Mutating a nanobody against ribosomal protein L7ae

The surface this nanobody covers on 50S ribosomal protein L7ae from Veillonellaceae is mostly loop, with some strand and a little helix. It takes in both ends of the target chain and mixes nonpolar side chains with charged ones.

Target sequence: MTLEDLKQSSAVVGMKETQRAVEKKMAQCVFVASDCDEEIIQFLNNICIQYGVPIISSFTKKEIGRACHIKVKASACAVIDFR

Starting nanobody: QVQLQESGGGLVQAGGSLRLSCAVSGSISSINRVDWYRQAPGKQRELVASLFRRGITVYADSVKGRFTITRDNAKNTVYLQMNSLKPEDTAVYYCHAGKPPRSLAAEPEEYWGQGTQVTVSS

Computed backbone of the complex, before any changes:
Amino acid sequence: MTLEDLKQSSAVVGMKETQRAVEKKMAQCVFVASDCDEEIIQFLNNICIQYGVPIISSFTKKEIGRACHIKVKASACAVIDFR
Amino acid sequence: QVQLQESGGGLVQAGGSLRLSCAVSGSISSINRVDWYRQAPGKQRELVASLFRRGITVYADSVKGRFTITRDNAKNTVYLQMNSLKPEDTAVYYCHAGKPPRSLAAEPEEYWGQGTQVTVSS
């Protein structure tokens, strides 16, 4: 799984949007920033395990934000459709 | 409407290799992902590997570098190649296929195989 895969995907961006997508079983994969607070990373890990969603934590907020086509850093995003 | 049939499980010595197969049939055009899960006795079922559209793959850390998920589109079959097997890989392996809902009101579609036993002896 690469940032290019994320760039080409339909995704929701943000912590609330990511959590909702996972809980509604719409998320196929979650990206959480490696430079997030550990509390956020652990929370997303827990819900992704509960809902059977793969989670990637190897990219920074800046990298995730850029891959999601926004001008700001992003703590998390969820892929809805890899297209 | 989608059927999954696993095969290829068995008994293998530690360090050995095994290839699992998951034959996918029925209304397969709407399936967005195929996954392998495993469940050891007394443990929760865990995600092992996922294959998404365009050949995108994700692996659990415990199997990364040892397991490879692939697809043969001509046979509508997904494989899990398991190398360097350890006793800790002993589990029932399940094939899973999914279609995420198109709206918040829609139910997610999930399909499960019956499972195939993999036993790794030391």
């Amino acid at each position: 799984m690469t940032l290019e895969d994320l760039k080409q995907s339909s995704a929701v961006v943000g912590m609330k949007e990511t959590q909702r997508a996972v809980e509604k079983k719409m998320a196929q994969c979650v990206f959480v920033a490696s430079d997030c607070d550990e509390e956020i990373i652990q929370f997303l890990n827990n819900i992704c395990i509960q809902y059977g969603v793969p989670i990637i934590s190897s990219f920074t907020k800046k990298e995730i934000g850029r891959a999601c086509h926004i001008k700001v850093k992003a703590s998390a995003c969820a892929v809805i459709d890899f297209r | 409407q989608v059927q999954l049939q696993e095969s290829g499980g068995g008994l293998v010595q530690a360090g050995g290799s095994l290839r699992l197969s998951c034959a996918v049939s029925g209304s397969i055009s709407s399936i967005n992902r195929v996954d392998w899960y495993r469940q050891a006795p007394g443990k929760q079922r865990e995600l092992v590997a996922s294959l998404f559209r365009r050949g995108i793959t994700v692996y659990a850390d415990s199997v990364k570098g040892r397991f490879t998920i692939t697809r043969d589109n001509a046979k509508n079959t997904v494989y899990l190649q398991m190398n360097s097997l350890k006793p800790e890989d002993t589990a029932v392996y399940y094939c899973h296929a999914g279609k995420p809902p198109r709206s918040l009101a829609a139910e997610p579609e999930e399909y499960w195989g019956q499972g195939t036993q993999v036993t790794v002896s030391s």

All structures and binding effects here are computed, and none is measured. Numbering runs sequentially along each chain, not by an antibody scheme. Each mutant is made from, and compared with, the parent, meaning the best design so far.

Q: What does I56N + P108E do?

A: It is predicted to weaken binding. In the parent, Ile56 of CDR2 lies against the target's Met1, Asp5 and Phe82, while Pro108 of CDR3 meets target Lys25. The mutant cannot be placed reliably, so its contacts are unknown. Polar asparagine may suit the methionine and phenylalanine poorly, but either mutation could be responsible, and neither is kept.

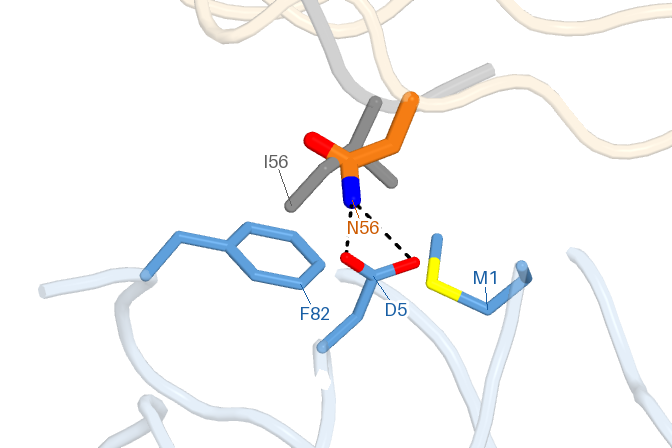
I56N beside target Met1, Asp5 and Phe82, with the old side chain gray, the new one orange and target residues blue. Each close-up shows one of several predicted models, with close polar atoms joined by dashes; only those that persist from model to model count as bonds in the text.

Q: How does R54S fare?

A: The result is a large predicted loss. Arg54 of CDR2 hydrogen-bonds to target Gln8 and to the backbone of target Phe82 and Arg83. Serine is probably too short to span these partners, although the mutant gives no dependable pose to confirm it. Arginine stays.

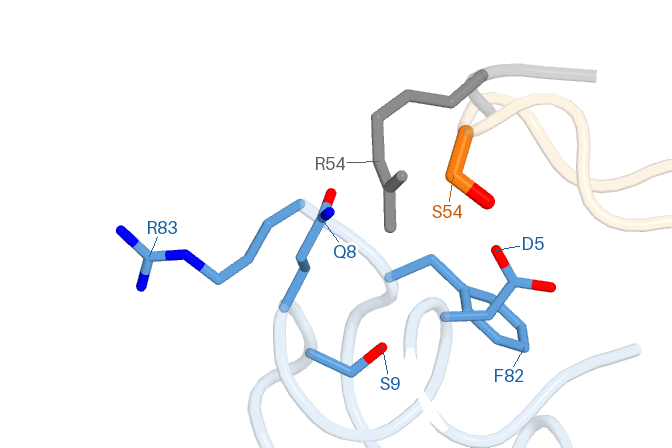
R54S laid onto the parent's pose, near target Gln8, Phe82 and Arg83.

Q: What follows from F52V + V58T?

A: A predicted loss follows, and the parent stands. In CDR2, Phe52 rests on target Gln28 and Phe82, and Val58 on target Met1 and Pro54. The mutant's placement is uncertain. Removing an aromatic ring and adding a hydroxyl could each spoil this largely nonpolar fit.

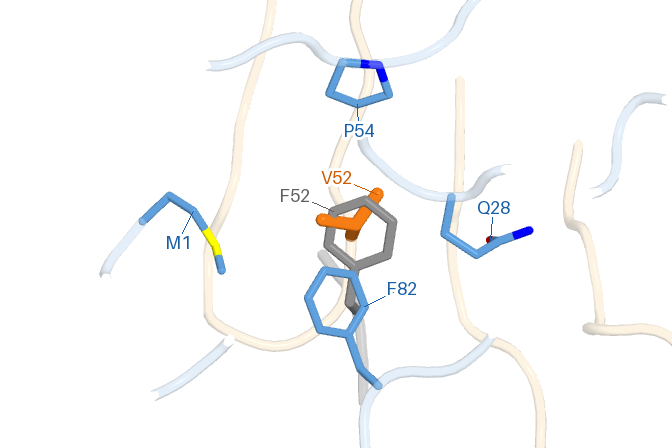
F52V among target Met1, Gln28, Pro54 and Phe82.

Q: What is the effect of P100V + P108Y?

A: This CDR3 pair is predicted to strengthen binding greatly, and the mutant becomes the parent. Where Pro100 meets target Gln28, Val100 also reaches target Met26. Tyr108 takes over proline's contact with target Lys25, perhaps offering the lysine's long chain a broader face. Replacing the prolines may also let the loop settle differently, and neither mutation can be credited alone.

Elsewhere, binder Arg33 gains a hydrogen bond to the backbone of target Gly52, binder Phe52 reaches target Pro54, and binder Thr57 forms a backbone-to-backbone hydrogen bond with target Met1. The binder gives up the Glu110 salt bridge to target Lys25, along with packing of Arg54 on target Gln8 and Pro101 on target Met26.

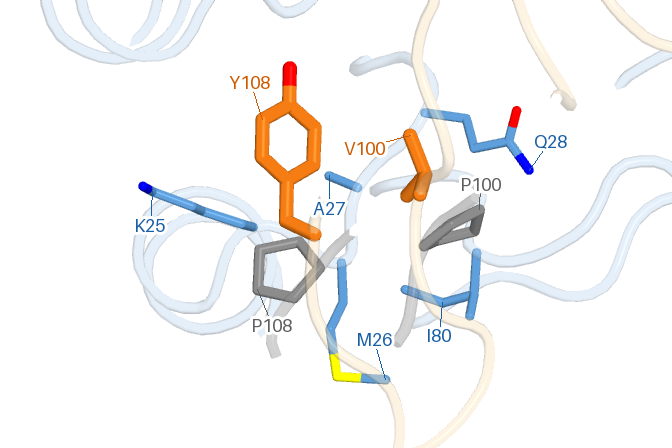
P100V + P108Y beside target Lys25, Met26 and Gln28.

Q: How does R54L + L104P compare with the parent?

A: It is predicted to weaken binding sharply and is dropped. Binder Arg54 lies along target Arg83 and bonds to its backbone, while Leu104 of CDR3 touches target Met26. No trustworthy pose emerges. Leucine's side chain cannot donate a hydrogen bond, which fits the earlier hint that arginine matters here, but proline may also distort CDR3.

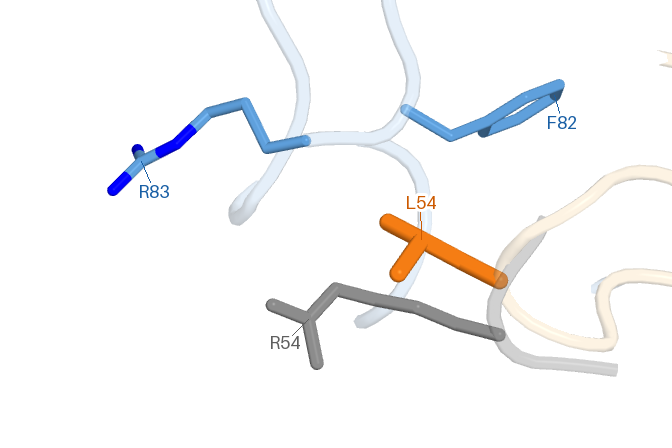
R54L laid onto the parent's pose, beside target Phe82 and Arg83.

Q: What happens with N32L + S50G?

A: The predicted loss is large, so the parent stays. Asn32 of CDR1 only grazes target Gln28, as Ser50 of CDR2 does target Pro54, and the mutant has no clear placement. Such faint contacts do not explain the result.

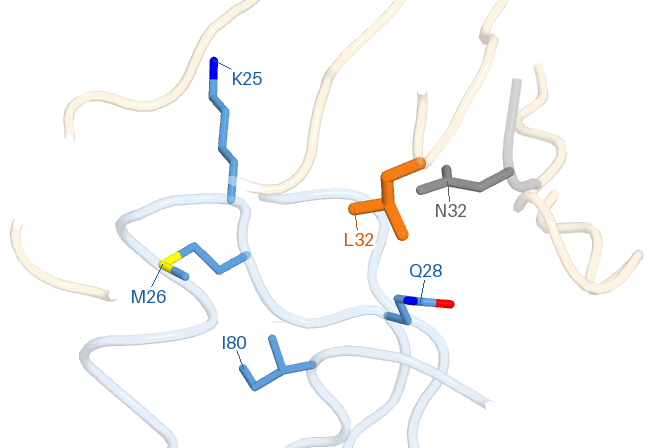
N32L near target Lys25, Met26, Gln28 and Ile80.

Q: What does R102A + L104W do?

A: These CDR3 mutations bring a large predicted loss and are discarded. Arg102 leans on target Asp81, whereas Ala102 holds no steady contact. Trp104 keeps leucine's contact with target Met26 and adds target Arg20, Ala21 and Lys24. However, the binder loses the Arg33 bond to target Gly52 and the contacts of Thr57 and Val58 with target Met1. Wider coverage at one edge apparently fails to repay what is lost elsewhere.

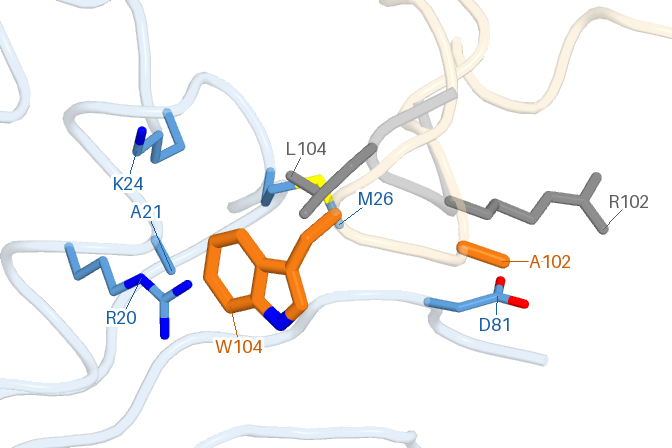
R102A + L104W with target Arg20, Ala21, Lys24, Met26 and Asp81.

Q: How does R33Y + S103L fare?

A: It is predicted to weaken binding greatly and is not kept. Arg33 of CDR1 bonds to the backbone of target Gly52, while Ser103 of CDR3 merely brushes target Met26. With the mutant's pose unresolved, losing arginine's long, flexible hydrogen-bond donor is a plausible but unproven cause.

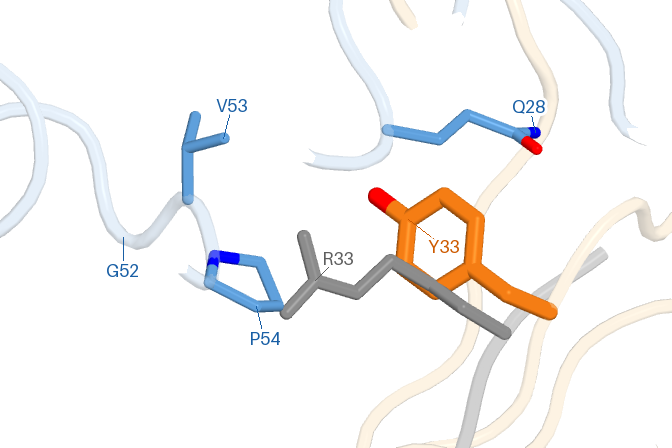
R33Y near target Gln28, Gly52, Val53 and Pro54.

Q: What happens with R33H + P101S?

A: This is also a large predicted loss, with no reliable pose, and the parent remains. Histidine can donate a hydrogen bond but may fall short of target Gly52. Pro101 of CDR3 hardly meets target Lys25 and Met26, though serine could loosen the loop.

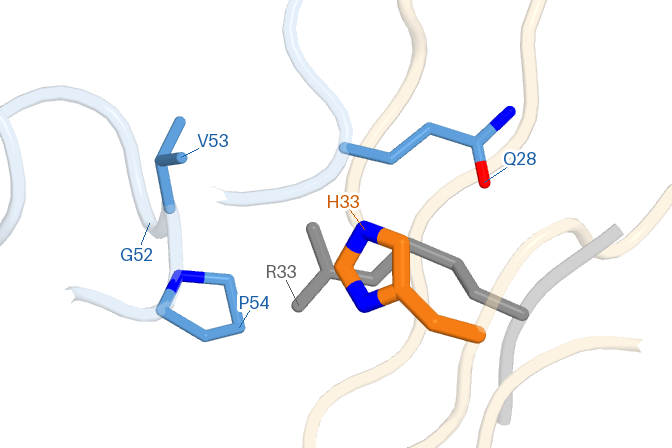
R33H near target Gln28, Gly52, Val53 and Pro54.

Q: What comes of R53Y + I56S?

A: The pair is predicted to weaken binding severely and is set aside. In CDR2, Arg53 forms a salt bridge with target Asp81, and Ile56 covers target Met1, Asp5 and Phe82. The new contacts cannot be established. Tyrosine removes the charge and serine removes nonpolar bulk, either of which could matter.

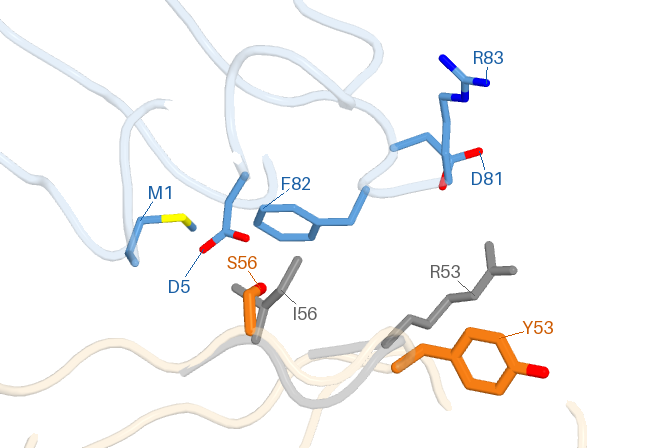
R53Y + I56S laid onto the parent's pose, with target Met1, Asp5, Asp81 and Phe82.

Q: What is the effect of F52M + Y108P?

A: A large predicted loss leaves the parent in place. Binder Phe52 sits against target Gln28, Pro54 and Phe82, and binder Tyr108 against target Lys25. The mutant's pose is uncertain. Flexible methionine may be a poor substitute for a flat ring, and restoring proline may undo part of the earlier predicted gain.

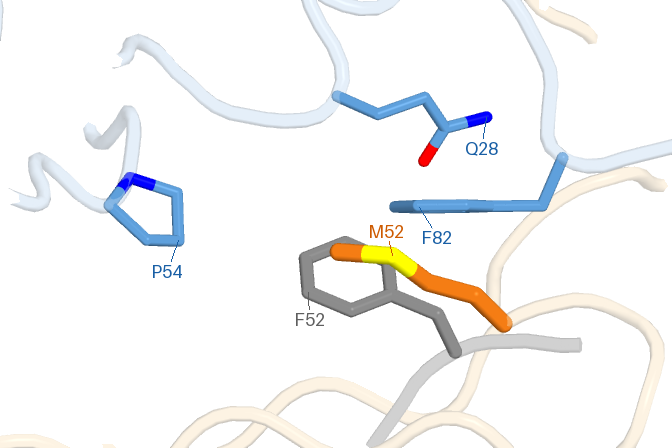
F52M among target Gln28, Pro54 and Phe82.

Q: How does S50L + F52Y compare?

A: It is predicted to weaken binding greatly and is dropped. Binder Ser50 just skims target Pro54, which binder Phe52 also contacts. Tyrosine keeps the ring but adds a hydroxyl, and leucine adds bulk nearby. Crowding is possible, though there is no dependable structure to show it.

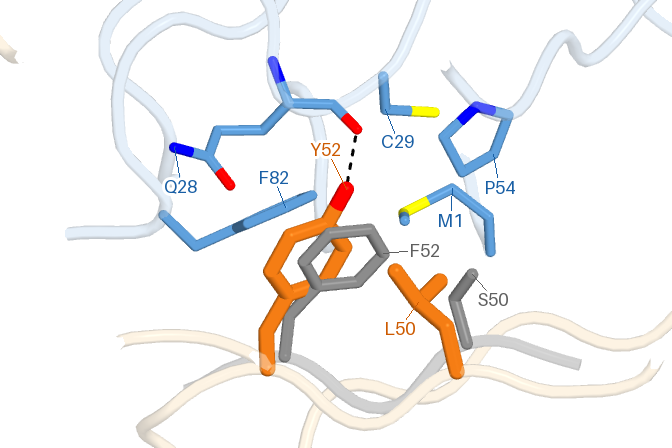
S50L + F52Y with target Met1, Gln28, Pro54 and Phe82.

Q: What follows from F52I + Y108W?

A: The predicted loss is steep, and neither mutation is kept. Branched isoleucine may fit target Gln28, Pro54 and Phe82 less well than phenylalanine does, and tryptophan may be too bulky beside target Lys25. Both ideas are tentative, since the mutant finds no convincing position.

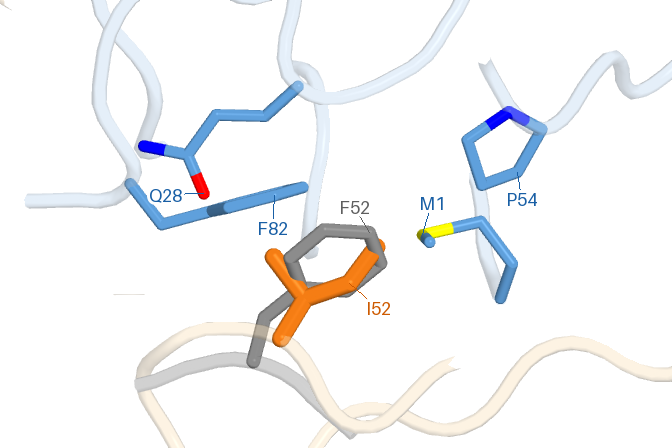
F52I among target Met1, Gln28, Pro54 and Phe82.

Q: What does F52E do?

A: It causes a large predicted loss, so phenylalanine stays. The mutant cannot be positioned with confidence, but this time the effect belongs to a single mutation. Glutamate probably sacrifices the ring's packing while putting a charge beside the target's nonpolar Pro54 and Phe82.

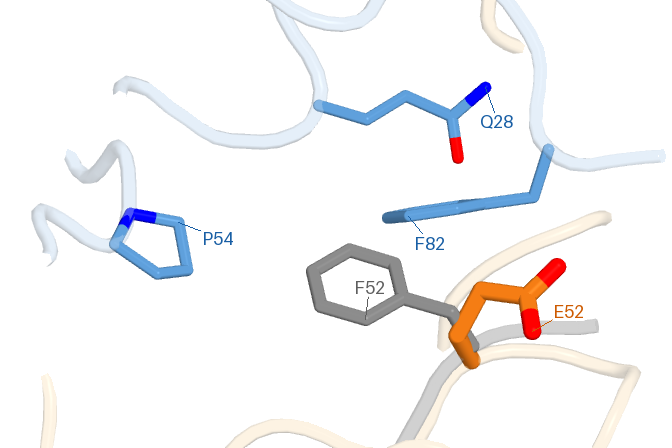
F52E among target Gln28, Pro54 and Phe82.

Q: How does S50M + V58K fare?

A: This CDR2 pair is predicted to weaken binding and is discarded. Met50 presses on target Pro54, which serine scarcely reaches. Val58 contacts the target's Met1, Pro54 and Ile56, but Lys58 keeps only Pro54, and its charge may suit this nonpolar patch poorly. Binder Phe52 trades target Pro54 for Met1, framework Leu47 also leaves Pro54, and binder Arg33 loses its bond to target Gly52. New packing of binder Arg53 on target Asp81 and a bond from binder Arg54 to the backbone of target Asp5 apparently do not compensate.

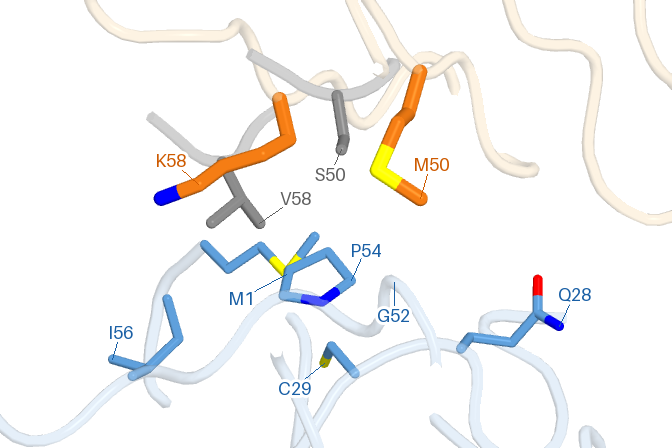
S50M + V58K with target Met1, Gly52, Pro54 and Ile56.

Q: What comes of V34Y?

A: It gives a predicted gain, and the mutant becomes the parent. Neither valine nor tyrosine at this CDR1 position touches the target consistently, so contacts do not explain the result. The larger side chain might help support the binding loops from within the nanobody.

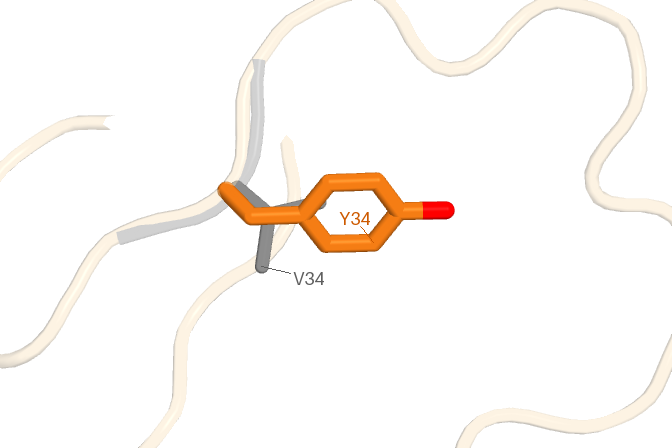
V34Y, with no target residue close enough to be drawn.

Q: What is the effect of T57I + Y108G?

A: The outcome is a large predicted loss, and the parent stands. Thr57 of CDR2 shares a backbone hydrogen bond with target Met1, which Ile57 only grazes. Binder Gly108 swaps tyrosine's packing on target Lys25 for a backbone bond with target Lys24. The nanobody shifts, bringing its Tyr37 against target Gly52 and its Pro101 against target Met26, while its Val100 leaves Met26 and its Arg102 loses a salt bridge to target Asp81. Either mutation may remove an anchor for the parent's pose.

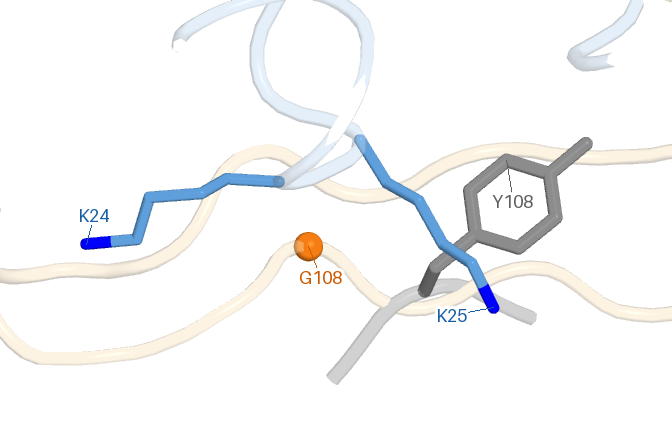
Y108G beside target Lys24 and Lys25.

Q: How does V58A + A106E compare?

A: It is predicted to strengthen binding, and both mutations are kept. Binder Ala58 retains target Pro54 but gives up valine's contacts with target Met1 and Ile56. Binder Phe52 now reaches Met1, perhaps because alanine leaves more room. Position 106 of CDR3 makes no lasting target contact before or after, and binder Arg53 and Arg102 both lose their salt bridges to target Asp81. These contacts do not clearly explain the result, and neither mutation is tested alone.

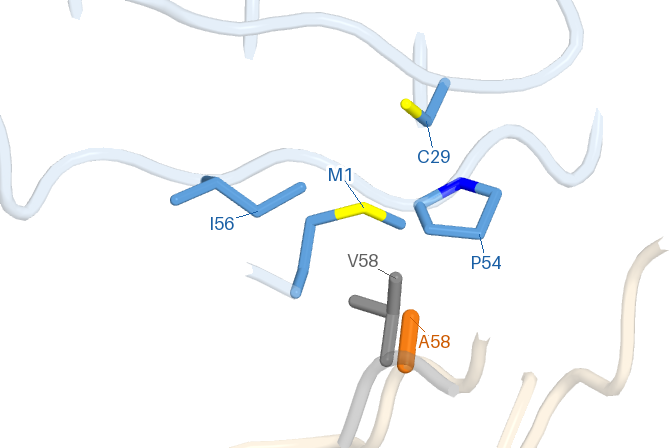
V58A near target Met1, Cys29, Pro54 and Ile56.

The best design overall carries V34Y + V58A + P100V + A106E + P108Y. It shows a large predicted gain over the start, and its interface is modelled with confidence.

Final nanobody: QVQLQESGGGLVQAGGSLRLSCAVSGSISSINRYDWYRQAPGKQRELVASLFRRGITAYADSVKGRFTITRDNAKNTVYLQMNSLKPEDTAVYYCHAGKVPRSLAEEYEEYWGQGTQVTVSS

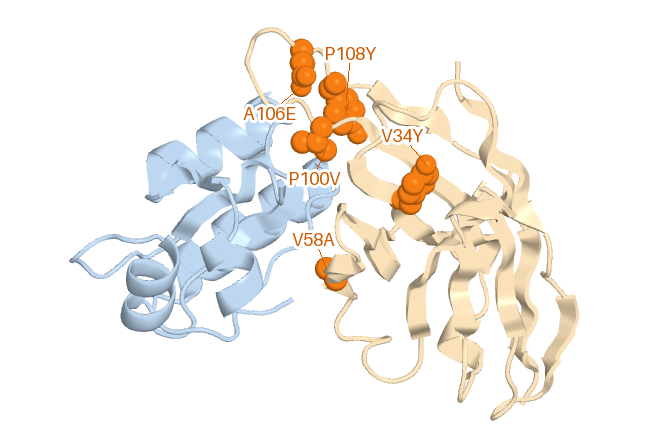
The whole final complex, with the target pale blue, the binder pale orange and the side chains that differ from the start as orange spheres.

The predictions favor a binder whose CDR2 covers the target's Met1, Pro54 and Phe82 with nonpolar side chains: phenylalanine at 52, isoleucine at 56 and a small residue such as alanine at 58, helped by framework Leu47. Binder Arg33 and the backbone of binder Thr57 add hydrogen bonds to the target's backbone. In CDR3, the favored pair is Val100 against target Met26 and Gln28 with Tyr108 along target Lys25, while Pro101 meets target Met26 and Arg102 rests on target Asp81. Binder Tyr34 is favored without any steady target contact.

The predictions argue against replacing binder Phe52, Arg33 or Arg54, although Arg54 is not among the final contacts. They also disfavor polar or charged side chains at binder positions 56 and 58, on the evidence of paired mutations only. Extra contacts and salt bridges are poor guides by themselves, since the Trp104 mutant touches more target residues at that position yet shows a predicted loss, and predicted gains can come as salt bridges disappear.